# Substitutions in a minibinder directed at an SRPBCC domain-containing protein

The starting design was a 79-residue minibinder modelled against an SRPBCC domain-containing protein from Planctomycetia. All structures and outcomes here were computed, and none was measured experimentally.

Target sequence: MSELKTFEIGCVQYELEIEIKADRTVVWKALIEQPDRWWLPDFRMVDEASTVEFDVRPGGHGLIESRDGGGFLVWYTIQFYQPDEFKIYLVGNVAPDWGGPSTSNLCLSLDRRGDGSVLKLSDTHHGHVSEAYMGSLKDGWAKLFGEGLRRHVESVD

Starting design: SKEEMIEKIIELVENFKSLDEEHRQRMKDVLREIFENDELSLEEAAALIEELADELPPGMGVLFMKIFRVMAQYQRENQ

In silico complex, binder last:
């Protein structure tokens, strides 16, 4: 016997800035073309041996993690892609099984800062969210971009 | 079985590379205590797990998603 299940809904936003000692063009190339090189193993939801790629074509699959002969996860679809301004806006869904239902609007941009770049991240979740869980996700993205992406880019002289 | 669910969840914690040994052991202990409490529903257990986020080092969001996935699978198999 199934009944309607209701969820309290909300909207929570956080922002991050990650300084990277490299030119915006170098950072952008790594961000868009090389996600498999910096997407940390702990962040692989499909399989430790999965691949992560961006398909930035109009109507493409977006940011997808997949395993040959296995499953896949669409981390984000792409709402807006403007590479000459170093901006990409992403939309991702969190299934009820994973703590949702909710939707993430993740906006990434790169600006110049000193001799390098700053990656600006704005993430807004709406739907079934809690502040504690959102804090954990914020810290996760800070690690992925601050340790994964930054370390990858800065290892290339 | 519930025991299989618990073992899968503990394995997720064991394999999470970003967790130092002190926090890993504390998390395993708390999760066992939560799931071995027969008075808690899975929904109540999930709420308690979300509260753990304030006590843990950064970067745990994906681990919680993995844990919730295992719990949801168990719940569907035991309806």
């Amino acid at each position: 016997m199934s009944e309607l299940k209701t969820f309290e809904i909300g909207c929570v936003q956080y922002e991050l800035e990650i300084e990277i000692k490299a030119d915006r063009t170098v950072v952008w190339k790594a961000l868009i073309e090389q996600p498999d090189r910096w997407w940390l193993p702990d962040f692989r939801m499909v399989d430790e041996a999965s691949t992560v790629e961006f398909d930035v074509r109009p109507g493409g699959h977006g940011l997808i993690e997949s395993r040959d002969g296995g499953g896949f996860l669409v981390w984000y679809t792409i709402q807006f892609y403007q590479p000459d301004e170093f901006k990409i806006y992403l939309v991702g869904n969190v299934a009820p099984d994973w703590g949702g239902p909710s939707t993430s609007n993740l906006c990434l941009s790169l600006d110049r800062r000193g001799d390098g770049s700053v990656l600006k991240l704005s993430d807004t979740h709406h739907g079934h969210v809690s502040e504690a869980y959102m804090g954990s996700l914020k810290d996760g993205w800070a690690k992925l971009f601050g340790e994964g992406l930054r370390r990858h880019v800065e290892s290339v002289d | 079985s519930k025991e299989e669910m618990i073992e899968k969840i503990i394995e997720l914690v064991e394999n999470f590379k970003s967790l130092d040994e002190e926090h890993r052991q504390r998390m395993k202990d708390v999760l066992r205590e939560i799931f071995e409490n027969d008075e808690l529903s899975l929904e109540e257990a999930a709420a308690l797990i979300e509260e753990l986020a304030d006590e843990l080092p950064p970067g745990m969001g994906v681990l919680f998603m993995k844990i919730f996935r295992v719990m949801a699978q168990y719940q569907r198999e035991n309806q």

The binder's helix 4 lay across the target, with V62, M65 and F68 packed into a largely hydrophobic patch that included target F43, M45, W98 and Y133. Further along, binder R69 and R76 engaged target D97 through a backbone hydrogen bond and a salt bridge, respectively. A binder loop spanning positions 16 to 18 met target D42.

## Helix 4 and the loop beside target D42

The first candidate, G to I at position 61, was predicted to be strongly advantageous. The glycine, in helix 4, had offered only a backbone hydrogen bond to target S136, whereas isoleucine packed against target Y133, S136 and L137. Its branched hydrocarbon side chain probably filled space left empty against this target helix. Binder K17 also gained a salt bridge to target E48, and the candidate became the running best.

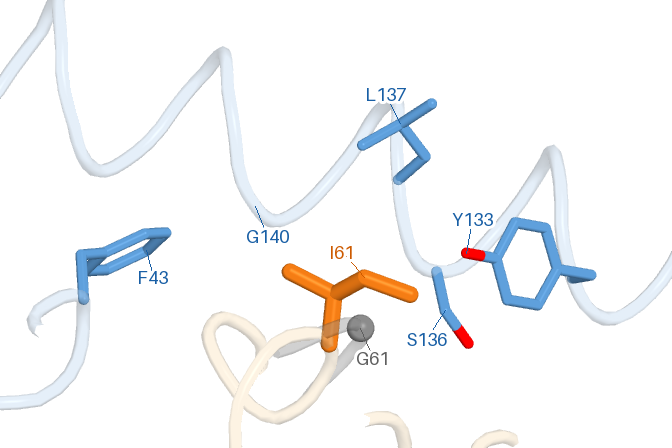
G to I at position 61 beside target Y133, S136 and L137, with the old side chain in gray, the new one in orange and target residues in blue. Here and below, any dashes link polar atoms that lie close in one sampled model; a bond that most other predictions lack is treated as absent in the text.

Substituting K to Q at loop position 17 was predicted to be neutral. Glutamine kept the backbone hydrogen bond to target D42 and traded the E48 salt bridge for packing on target P41, suggesting that the charge was dispensable. The running best kept its lysine.

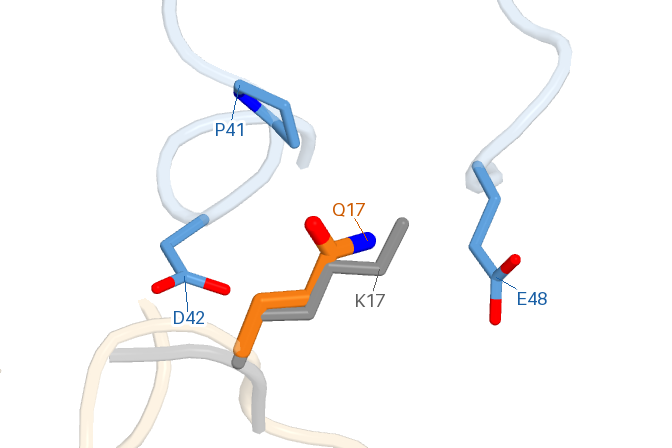
K to Q at position 17, with target P41, D42 and E48.

Together, G to L at position 59, F to W at position 64 and R to K at position 69 were predicted to be severely damaging. Loop residue L59 made a backbone hydrogen bond to target S136, the larger W64 reached target Y133 as well as S136, and K69 preserved the arginine's contacts. However, binder P58 lost its packing on target D139, and binder F68 lost its packing on Y133. Added bulk may have displaced these neighbors, though no single substitution could be blamed. None was kept.

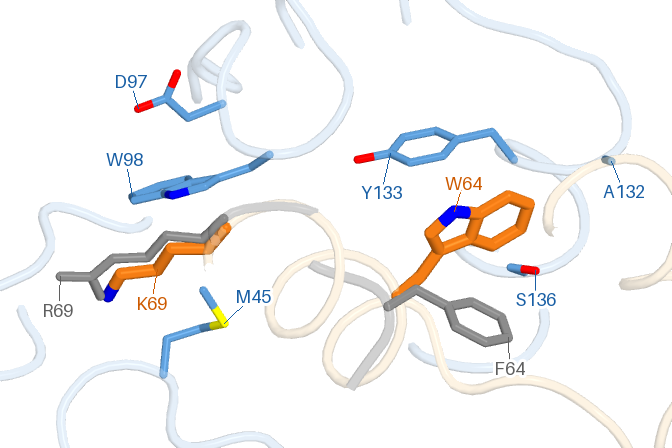
R to K at position 69 and F to W at position 64, with target M45, D97, W98, Y133 and S136.

The next candidate combined S to R at position 18, F to N at position 68 and R to S at position 69, and was predicted to be highly deleterious. It could not be placed reliably on the target, so its contacts were unknown. The substitutions removed side chains that had hydrogen-bonded to target D42 or packed on target W98, and may have weakened both regions at once. The candidate was discarded.

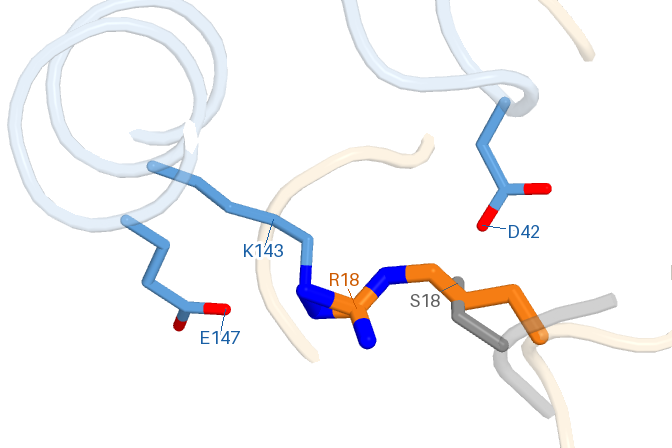
S to R at position 18, with target D42, K143 and E147.

F to L at position 64, K to R at position 66 and R to N at position 76, all in helix 4, were jointly predicted to be very damaging. L64 packed on target Y133 instead of S136, and R66 added a hydrogen bond to the backbone of target M45. The short, uncharged N76 lost the salt bridge to target D97, while binder D54 came close to the similarly charged target D139. Either electrostatic change could have contributed, and the running best stood.

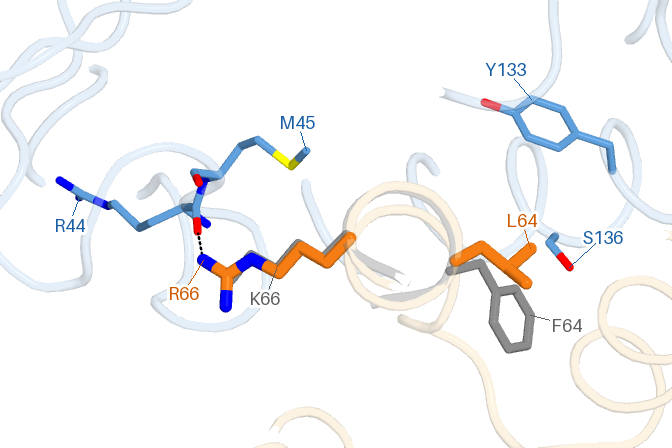
K to R at position 66 and F to L at position 64, with target R44, M45, Y133 and S136.

A candidate carrying F to N at position 16, F to S at position 64 and R to Y at position 69 was predicted to be deleterious. N16 only grazed target D42, and S64 had no lasting contact where phenylalanine had rested on target S136. Y69 kept the backbone hydrogen bond to target D97 and packed on D97 and W98. Replacing large nonpolar side chains with small polar ones plausibly cost packing, but the effects were not separable. The set was dropped.

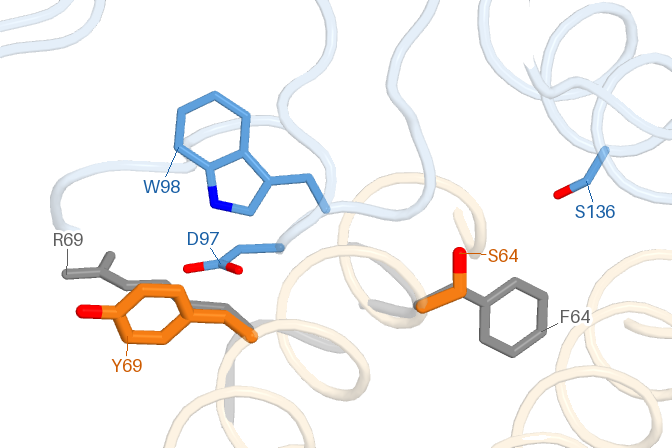
R to Y at position 69 and F to S at position 64, with target D97, W98 and S136.

## The face toward target W98, and positions beyond it

On its own, F to H at position 68 was predicted to be damaging. Histidine still packed on target W98 and G99 but no longer on Y133, and the distant binder residues K17 and S18 lost their backbone hydrogen bonds to target D42. The smaller, more polar ring may have seated helix 4 differently. Phenylalanine was retained.

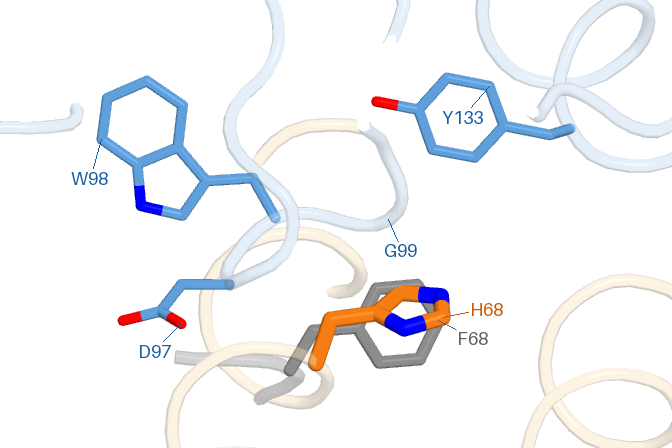
F to H at position 68, with target D97, W98, G99 and Y133.

D to A at position 29 was predicted to be tolerated, with no appreciable change. Neither residue at this helix 2 position made steady contact with the target, which probably explained the indifference. The substitution was not adopted.

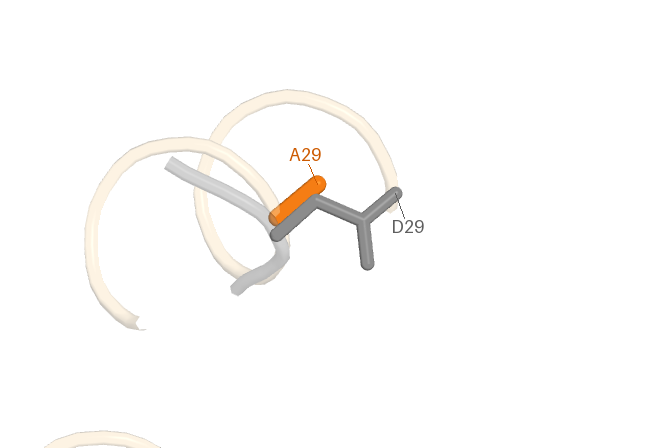
D to A at position 29, with no target residue near enough to be drawn.

The prediction for F to N at position 68 alone was deleterious. Of the phenylalanine's partners, asparagine kept only target W98, and the binder loop again lost its backbone hydrogen bonds to target D42. Together with the histidine result, this suggested that the site preferred a large nonpolar ring. The running best was unchanged.

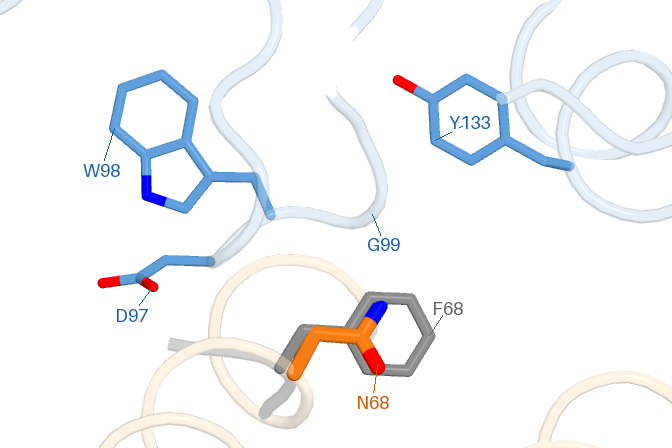
F to N at position 68, with target D97, W98, G99 and Y133.

Changing F to M at loop position 16 was predicted to be neutral. Methionine packed on target D42 as phenylalanine had, so an aromatic ring appeared unnecessary there. This candidate did not replace the running best.

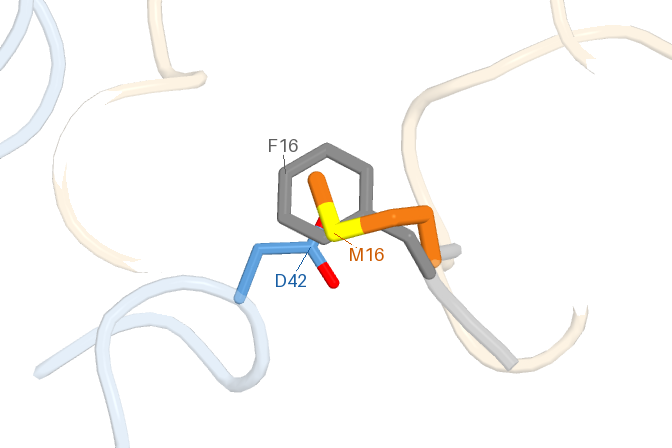
F to M at position 16, with target D42.

M to R at position 65 was predicted to be damaging. Arginine maintained the packing on target M45 and W98, added packing on target V94 and hydrogen-bonded to target Y133, although binder F68 lost its contact with that tyrosine. The cost of placing a charge among hydrophobic residues probably outweighed the extra contacts, and methionine stayed.

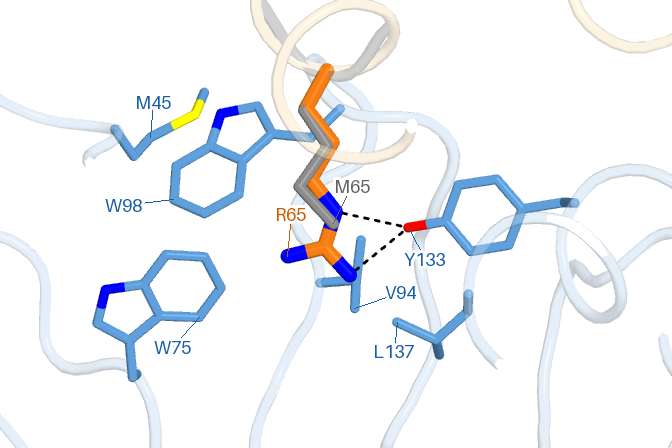
M to R at position 65, with target M45, W75, V94, W98, Y133 and L137.

## The loops and helix 3 along the rim

F to M at position 16, S to D at position 18 and A to L at position 53 were together predicted to be beneficial. M16 still packed on target D42. D18 kept the backbone hydrogen bond to D42 and gave up the serine's side-chain bond, forming a salt bridge with target K143 despite lying near the acidic target E147. In helix 3, L53 packed on target S136, which alanine had only brushed, while binder F64 and F68 lost contact with S136 and Y133, respectively. Since M16 alone had been neutral, the gain more likely involved D18 or L53. All three substitutions entered the running best.

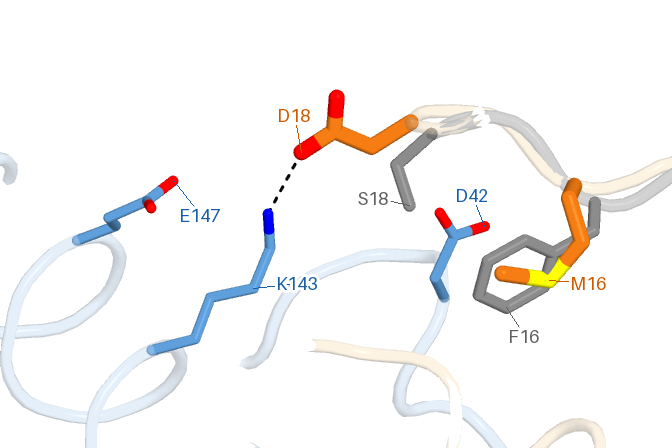
S to D at position 18 and F to M at position 16, with target D42, K143 and E147.

In this new background, K to Q at position 17 was again predicted to be neutral. The target E48 salt bridge gave way to packing on P41, and the backbone hydrogen bond to target D42, which needs no particular side chain, persisted. Lysine remained in place.

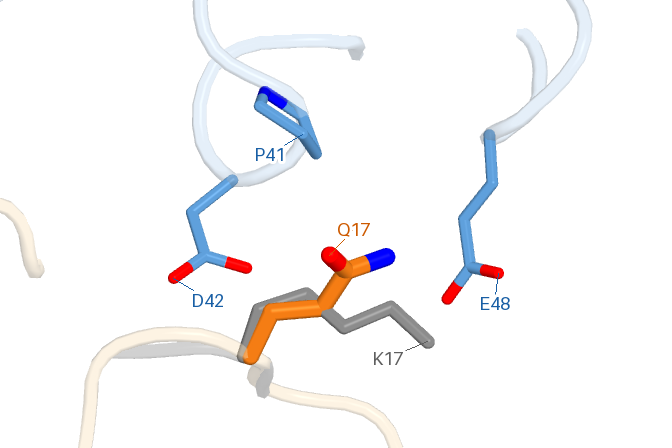
K to Q at position 17, shown with target P41, D42 and E48.

Combining N to R at position 15, D to S at position 18 and F to H at position 68 was predicted to be strongly deleterious. R15, in helix 1, remained marginal to the interface, and S18 could not form the salt bridge to target K143. H68 hydrogen-bonded to the backbone of target D97 and packed on D97, W98 and G99, but these contacts evidently did not compensate. Histidine had already been unfavorable alone, although its share here was uncertain. Nothing was carried forward.

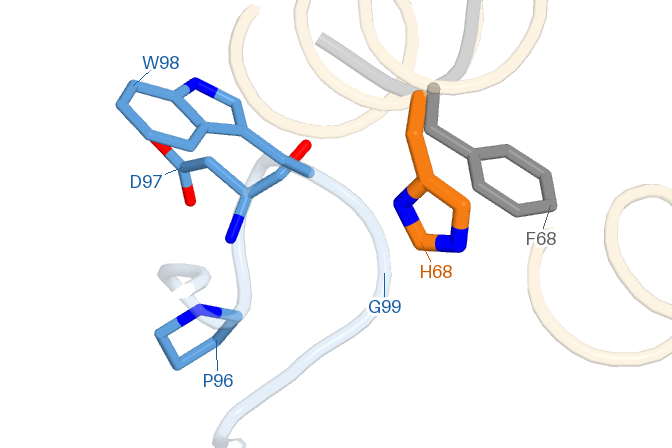
F to H at position 68, with target P96, D97, W98 and G99.

By itself, D to S at position 18 was predicted to be severely damaging. Serine hydrogen-bonded to target D42 through its side chain, but both the backbone bond to D42 and the K143 salt bridge disappeared, as did the packing of binder K17 on D42. This isolated aspartate as important alongside M16 and L53, probably because the charge pair held the loop in position. D18 was kept.

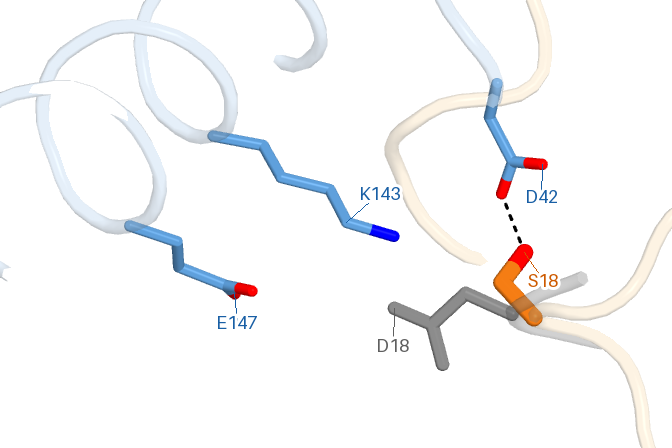
D to S at position 18, with target D42, K143 and E147.

E to H at position 50, in helix 3, was predicted to be deleterious. Glutamate had hydrogen-bonded to target S130, whereas histidine merely skimmed target A132. The loss of that bond was the likely cause, and the running best retained glutamate.

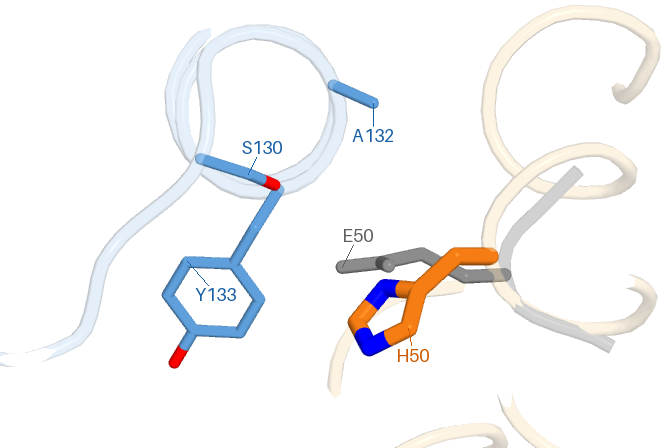
E to H at position 50, with target S130, A132 and Y133.

For P to H at loop position 58, the predicted effect was damaging. Histidine packed on target D139, as proline had, and also on K143, so the contacts did not explain the result. Proline's rigid ring may have shaped the loop leading into helix 4, and it was left in place.

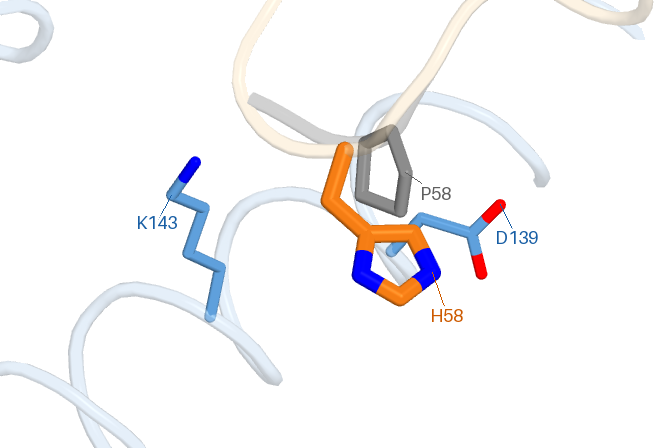
P to H at position 58, with target D139 and K143.

## The final design and the target's preferences

The best design overall carried F to M at position 16, S to D at position 18, A to L at position 53 and G to I at position 61. It was predicted to be strongly advantageous relative to the starting design, and its interface was modelled with confidence.

Final design: SKEEMIEKIIELVENMKDLDEEHRQRMKDVLREIFENDELSLEEAAALIEELLDELPPGMIVLFMKIFRVMAQYQRENQ

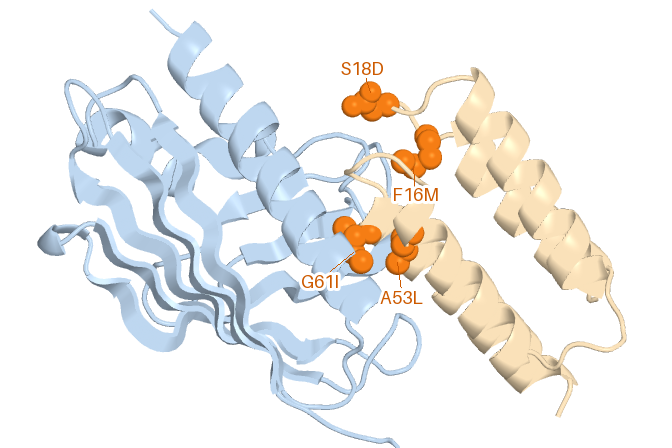
The final complex, with the target in pale blue, the binder in pale orange and side chains that differ from the start as orange spheres.

The predictions favored a nonpolar face on helix 4, with isoleucine at position 61 against target Y133, S136 and L137, methionine at 65 against target M45 and W98, and phenylalanine at 68 on W98. At the rim, they favored aspartate at position 18 opposite target K143, glutamate at 50 beside target S130, and proline at 58. Binder L53, V62, K66, R69 and R76 also contacted the target, but none was varied alone. Position 16 accepted phenylalanine or methionine, 17 accepted lysine or glutamine, and 29 accepted aspartate or alanine.

The substitutions to avoid, according to the predictions, were arginine at position 65, smaller polar residues at 68, histidine at 50 or 58, and a return to serine at 18. Additional contacts were no guarantee of improvement when they came from a side chain ill suited to its surroundings.